# Mutating an antibody Fv against a zinc finger CCCH protein

Target, zinc finger CCCH domain-containing protein 48-like from Pentapetalae (possibly a single domain): MSVLCWDNYLLSCSLDQTIKVWASASTGAGEIEVIYTQNEDHGVLALKGMHDMEGKPILLCACNDDTVHLYELPTFVERGKIYSRREVLVLQVAPTHGLFFTGDGAGTLSVWKWSGESKQALL

Starting Fv, with heavy (H:) and light (L:) chains each numbered sequentially: VH: QVQLVQSGAEVKKPGASVKVSCKASGYTSSYVVDHWVRQAPGQGLEWMGYIFFNFGDTEYNQKFKDRVTMTRDTSTSTVYMELSSLRSEDTAVYYCARGFMNEPGLAYWGQGTLVTVSS VL: DVVMTQSPLSLPVTLGQPASISCRSSQSVVDSKGNTQLHWFQQRPGQSPRRLIYKVSNRSSGVPDRFSGSGSGTDFTLKISRVEAEDVGVYYCSQGLNGLATFGGGTKVEIK

Modelled complex:
Amino acid sequence: MSVLCWDNYLLSCSLDQTIKVWASASTGAGEIEVIYTQNEDHGVLALKGMHDMEGKPILLCACNDDTVHLYELPTFVERGKIYSRREVLVLQVAPTHGLFFTGDGAGTLSVWKWSGESKQALL
Amino acid sequence: QVQLVQSGAEVKKPGASVKVSCKASGYTSSYVVDHWVRQAPGQGLEWMGYIFFNFGDTEYNQKFKDRVTMTRDTSTSTVYMELSSLRSEDTAVYYCARGFMNEPGLAYWGQGTLVTVSS
Amino acid sequence: DVVMTQSPLSLPVTLGQPASISCRSSQSVVDSKGNTQLHWFQQRPGQSPRRLIYKVSNRSSGVPDRFSGSGSGTDFTLKISRVEAEDVGVYYCSQGLNGLATFGGGTKVEIK
Repeated sequence: MSVLCWDNYLLSCSLDQTIKVWASASTGAGEIEVIYTQNEDHGVLALKGMHDMEGKPILLCACNDDTVHLYELPTFVERGKIYSRREVLVLQVAPTHGLFFTGDGAGTLSVWKWSGESKQALL
Repeated sequence: QVQLVQSGAEVKKPGASVKVSCKASGYTSSYVVDHWVRQAPGQGLEWMGYIFFNFGDTEYNQKFKDRVTMTRDTSTSTVYMELSSLRSEDTAVYYCARGFMNEPGLAYWGQGTLVTVSS
Repeated sequence: DVVMTQSPLSLPVTLGQPASISCRSSQSVVDSKGNTQLHWFQQRPGQSPRRLIYKVSNRSSGVPDRFSGSGSGTDFTLKISRVEAEDVGVYYCSQGLNGLATFGGGTKVEIK
């Protein structure tokens, strides 16, 4: 299980194939609780947040099937999907709009550029 | 069950603004999207946009983008729609509707708010 | 932009008889998870709309089983097996792809 605290979002991911969104309970208990669960087809290894060129929040979701899903938050609309040779173990986002990096289990570092709904690797 | 209660009818002059409220009550998931849909007399339903209640993110129908603002107050479970630069064509019943990301569609609807724009 | 087209615009029906309403989308309304985001709403005279059917064929809670939805691709149908007096009103299809809502023009069902 991994936790992402980014922007206004508190998210967790798990090998049980879920991404969970957490927030304060509306019942007034003051506790944080799961308010949404996104079901994936594979275990979720890592999460990272970035913004697209229009400033929309994008969630990068590395799965243990050698893919990275790009979801627009808060709707979880899939904006793209990246295929890697090996499991992506490291996700990093550059300060420059639309750039991010993946590090896989073979030691390959890849640079990606977000271009609207494009999911293709650049570089 | 979720209940959406809207503010009362309004009469406005052209060029003014109106702000309609929609208060949610009842037991519900907090991962919800609140939509605004209007209906001019004798006409169909027209989607205006939505606000994501928890996070404040919005999406507007391009037709209204320059004149509509949607906001929410999490402490009172209330969402608001403000429409500026009103015209006579904006005379309509304005509905709020709530959906769930896991249960699509506009599952719950408010009672509607009549906004009349006349000189 | 997705355009939702309904037919007929007006549907006079004899009580106890079936009614059928068509809805066509200008493009696919299937999301990335394979769910078809096509929904049906009923608006009785003087009332707010209510959701009848979501995701093509699922009845909302409290909706009688005389209402059914079907379809695939871009063509969808709402059927009422035996029209009752309380079924008078306007019926709308809508698409909900990507969290949006786009409504058809409506079909007015009335008793002749």

All structures and binding effects here come from prediction, not measurement.

## 1. H:F52L/L:N98V

In the starting design, our first incumbent, H:F52 in CDR-H2 rests against the target's P74, and L:N98 in CDR-L3 against V77 (unprefixed residues are always the target's). Would swapping the incumbent for H:F52L/L:N98V improve our hit?

Prediction: No, a setback. The variant cannot be placed reliably on the target. Leucine may cover proline less well than a flat ring does, but either mutation could be responsible.

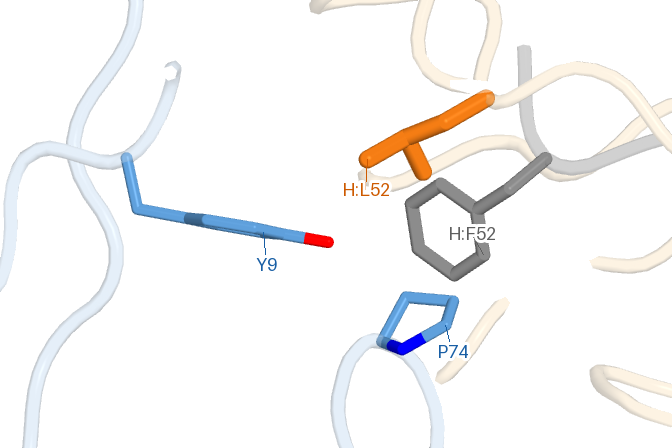
H:F52L near Y9 and P74, with the old side chain gray, the new one orange and target residues blue. Here and below, any dashes link polar atoms that lie close in one sampled model; some don't hold up in repeat predictions, and the text doesn't count them.

## 2. H:Y31I/H:L106K

H:Y31 in CDR-H1 touches V21, I35, Y36 and P74, and hydrogen-bonds to the P74 backbone. H:L106 in CDR-H3 makes no steady contact. Does H:Y31I/H:L106K weaken binding?

Prediction: Yes, greatly, and no dependable pose emerges. Isoleucine lacks tyrosine's reach and hydroxyl, a plausible cause, though the lysine might also disturb CDR-H3.

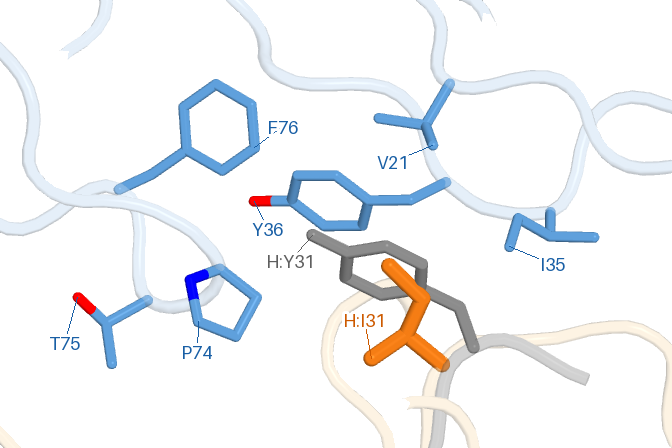
H:Y31I among V21, I35, Y36 and P74.

## 3. H:F55Y/L:G99F

H:F55 in CDR-H2 lies against N8, Y9 and V21, while L:G99 in CDR-L3 has no lasting contact. How would binding shift if the binder took on H:F55Y/L:G99F?

Prediction: It would probably strengthen, making this the incumbent. H:Y55 keeps those neighbors and hydrogen-bonds to the W22 backbone, and L:F99 reaches T75. H:F52 also gains T75, and H:M101 gains F76. The added hydroxyl, the newly buried surface or both may help.

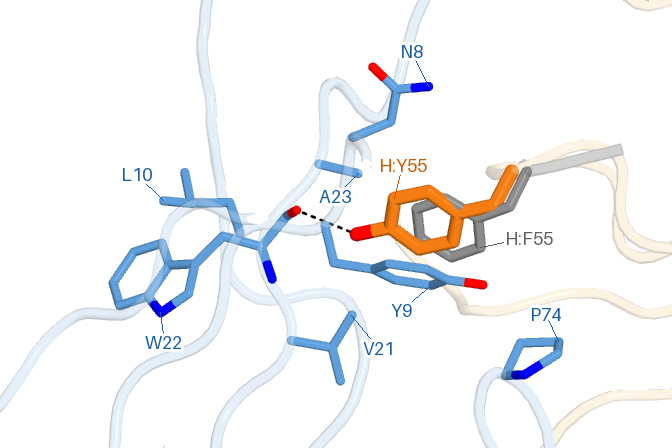
H:F55Y beside N8, Y9, V21 and W22.

## 4. H:N54K/H:M101L

H:N54 in CDR-H2 meets I35, and H:M101 in CDR-H3 spans Y36, T75 and F76. Does H:N54K/H:M101L bring about stronger binding than the incumbent's?

Prediction: No, binding weakens sharply, with no trustworthy pose. A charge beside nonpolar I35 could be costly, or branched leucine may not fit where flexible methionine does.

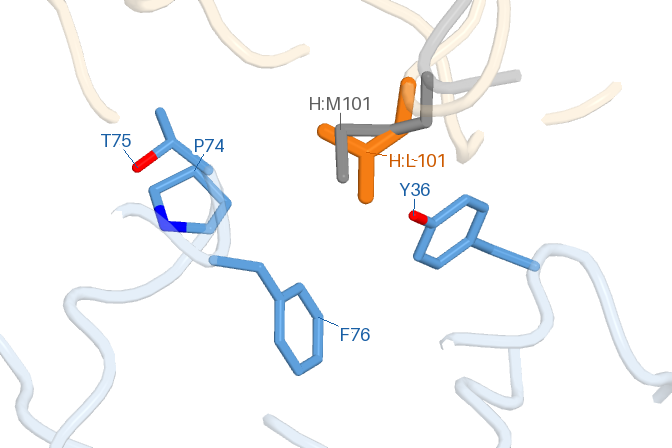
H:M101L near Y36, T75 and F76, with the variant laid onto the earlier design's pose.

## 5. H:D57Y

H:D57 in CDR-H2 hydrogen-bonds to Y9 and touches P74. Would replacing the incumbent with H:D57Y give a better hit?

Prediction: Yes, an improvement, and it is carried forward. H:Y57 stays against P74 and hydrogen-bonds to E72 instead. Its ring probably suits the proline, and the mutation removes a negative charge near an acidic residue. Elsewhere, H:S29 bonds to E33 and H:Y55 gains P74. H:Y31 and H:Y55 leave V21, and the W22 bond disappears, so that bond seems dispensable.

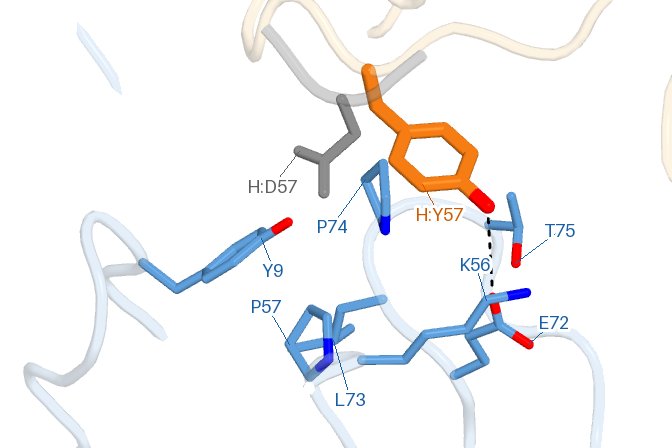
H:D57Y with Y9, E72 and P74.

## 6. H:Y55F/H:M101V

H:Y55 now sits against Y9 and P74, and H:M101 against Y36 and F76. Does H:Y55F/H:M101V weaken binding?

Prediction: Yes, it does. H:F55 keeps both neighbors and adds W6, but H:V101 retains only Y36. Valine is probably too short to reach F76, although the lost hydroxyl at H:55 may also matter.

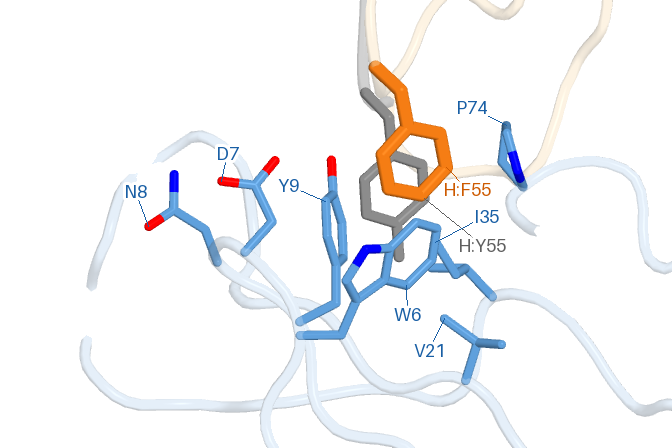
H:Y55F near W6, Y9 and P74.

## 7. H:N54M/H:N102E

H:N54 contacts I35, and H:N102 in CDR-H3 contacts Y36. How would binding shift with H:N54M/H:N102E?

Prediction: It would probably strengthen, so both mutations join the incumbent. H:M54 lies against I35, while H:E102 only grazes Y36 and T37. H:Y31 regains V21, H:M101 trades F76 for T75, L:S32 meets E78, and H:S29 loses its bond to E33. Methionine seems a natural partner for isoleucine, but neither mutation is isolated.

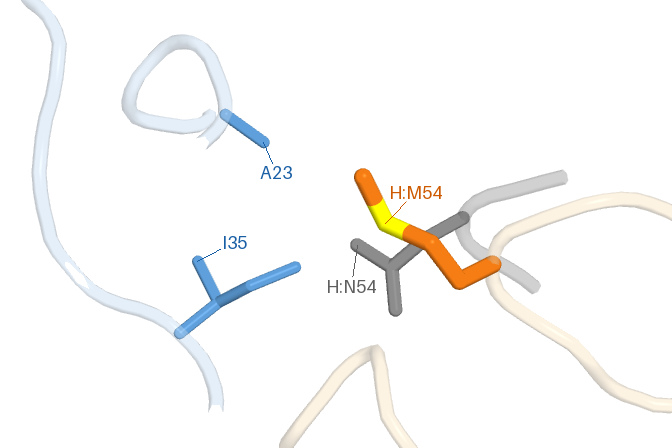
H:N54M beside A23 and I35.

## 8. H:F53P/H:M54N

H:F53 in CDR-H2 has no steady contact, and its neighbor H:M54 covers I35. Does H:F53P/H:M54N bring about stronger binding?

Prediction: No; binding roughly matches the incumbent's, which stays. H:P53 remains off the target, and H:N54 only brushes I35. The contacts of H:Y31 with V21 and L:S32 with E78 lapse, H:M101 returns from T75 to F76, and H:E102 settles against Y36. Either methionine contributes little at H:54, or the proline offsets its loss.

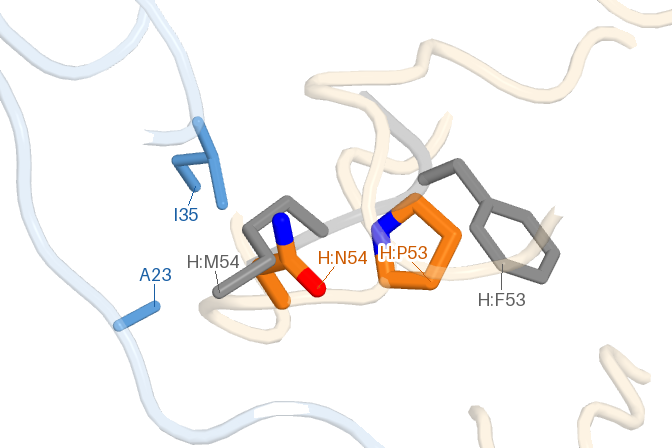
H:M54N and H:F53P near A23 and I35.

## 9. L:N98D

L:N98 still lies against V77. Would swapping the incumbent for L:N98D improve our hit?

Prediction: No, it's a lateral change and is not adopted. Aspartate keeps the V77 contact. It is nearly the same shape as asparagine, which suggests that fit matters more than charge here.

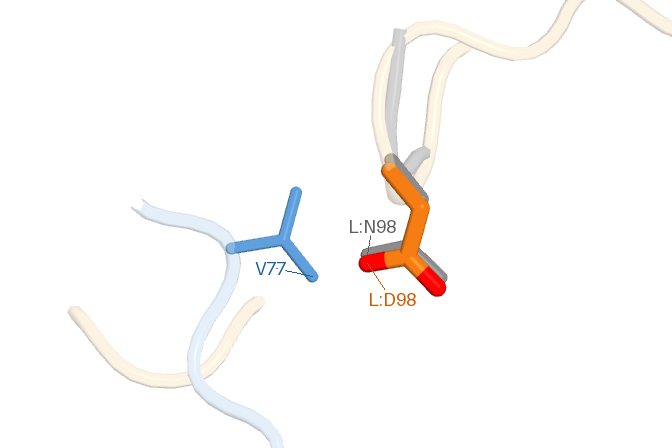
L:N98D next to V77.

## 10. H:Y27F

H:Y27 in CDR-H1 has no stable contact with the target. Does H:Y27F weaken binding?

Prediction: No, binding looks unaffected, and the incumbent stands. Phenylalanine also stays clear of the target, so the hydroxyl apparently does little for the interface.

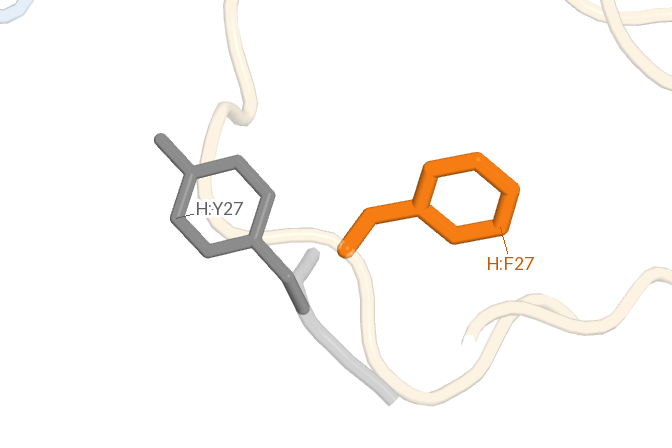
H:Y27F, with no target residue close enough to draw.

## 11. H:Y27F/H:F53P/L:N98D/L:A101E

Of the residues replaced here, only L:N98 steadily touches the target, at V77. H:Y27, H:F53 and L:A101 in CDR-L3 do not. How would binding shift if the binder took on H:Y27F/H:F53P/L:N98D/L:A101E?

Prediction: It would probably strengthen, and all four are carried forward. L:D98 keeps V77, the other three remain out of contact, and H:M101 adds F76. The contacts explain little of this gain. L:A101E is the only untried mutation, but H:F53P now sits beside methionine, and the combination may act through loop shape.

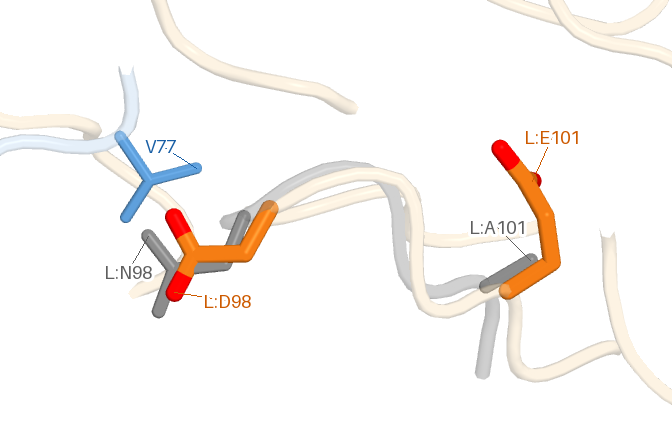
L:N98D and L:A101E, shown with V77.

## 12. H:S30A/H:Y55L

H:S30 in CDR-H1 just reaches I35, and H:Y55 touches N8, Y9 and P74. Does H:S30A/H:Y55L bring about stronger binding than the incumbent's?

Prediction: No, binding weakens greatly. H:A30 has no steady contact, while H:L55 keeps Y9 and P74 and exchanges N8 for W6 and D7. Losing the ring could matter, as could losing a serine that may brace CDR-H1.

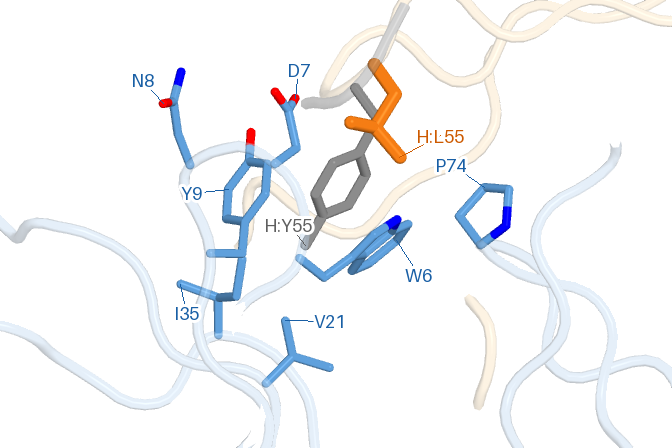
H:Y55L among W6, D7, N8, Y9 and P74.

## 13. L:D98W

L:D98 rests against V77. Would trading the incumbent for L:D98W improve our hit?

Prediction: No, a major setback, and the pose becomes uncertain. Asparagine and aspartate both fit here, so the bulky indole probably crowds the interface or distorts CDR-L3.

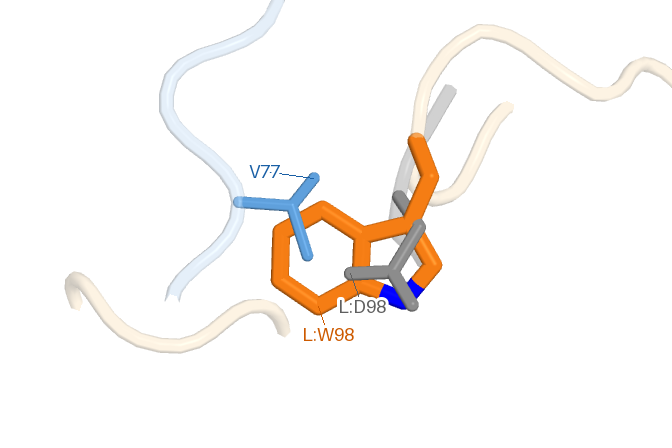
L:D98W beside V77.

## 14. H:Y55L

H:Y55, which contacts N8, Y9 and P74, now changes alone. Does H:Y55L weaken binding?

Prediction: No, binding looks about the same, and the incumbent stays. The pose shifts, however, bringing H:L55 against W6, D7 and P57. H:Y31 gains F76, H:V33 meets P74, and H:M54 moves from I35 to Y9. H:F52 loses T75, and H:Y57 its bond to E72. The new contacts apparently compensate. This suggests that variant 12 suffers from H:S30A, alone or together with the leucine.

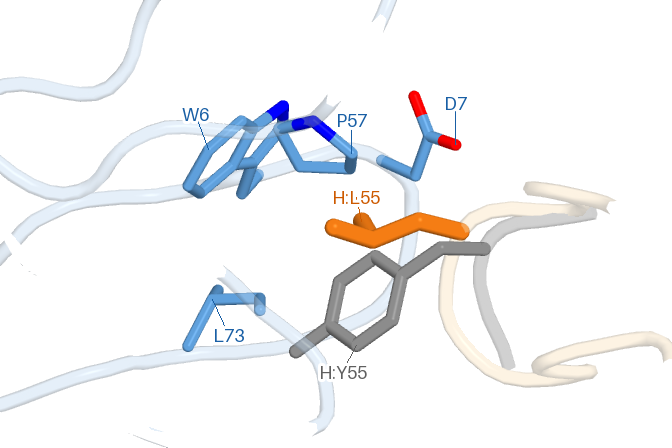
H:Y55L near W6, D7 and P57, with the old binder laid onto the new pose.

## What this target wants

Variant 11 is the best overall, with a confidently modelled interface and far better predicted binding than the start. It carries H:Y27F/H:F53P/H:N54M/H:F55Y/H:D57Y/H:N102E/L:N98D/L:G99F/L:A101E.

Final sequence: VH: QVQLVQSGAEVKKPGASVKVSCKASGFTSSYVVDHWVRQAPGQGLEWMGYIFPMYGYTEYNQKFKDRVTMTRDTSTSTVYMELSSLRSEDTAVYYCARGFMEEPGLAYWGQGTLVTVSS VL: DVVMTQSPLSLPVTLGQPASISCRSSQSVVDSKGNTQLHWFQQRPGQSPRRLIYKVSNRSSGVPDRFSGSGSGTDFTLKISRVEAEDVGVYYCSQGLDFLETFGGGTKVEIK

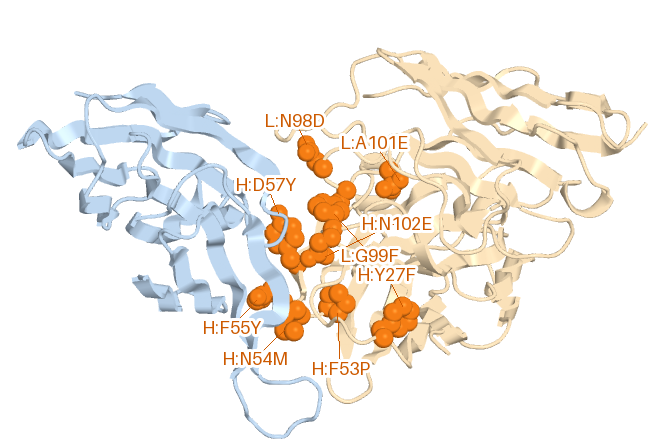
The whole final complex, with the target pale blue, the binder pale orange and side chains that differ from the start as orange spheres.

The predictions favor aromatic rings around the target's P74–T75 loop. H:Y31 spans V21, I35, Y36 and P74 and bonds to the P74 backbone. H:F52 and H:Y55 also meet P74, and L:F99 covers T75. The clearest single gain is tyrosine at H:57, which touches P74 and hydrogen-bonds to E72.

They also favor flexible methionine at H:101, across Y36, T75 and F76, and a compact polar residue at L:98 beside V77. H:54 accepts methionine or, alongside H:P53, asparagine. H:55 tolerates leucine, though in a shifted pose. Salt bridges from H:E59 to K56 and L:K33 to E40 add polar support in the model, but neither is tested, and H:E59 lies close to like-charged E72.

The predictions argue most directly against tryptophan at L:98, and indirectly against alanine at H:30. On the weaker evidence of paired mutations, they also discourage losing the rings at H:31 or H:52, placing lysine at H:54 or H:106, and using branched side chains at H:101 or L:98.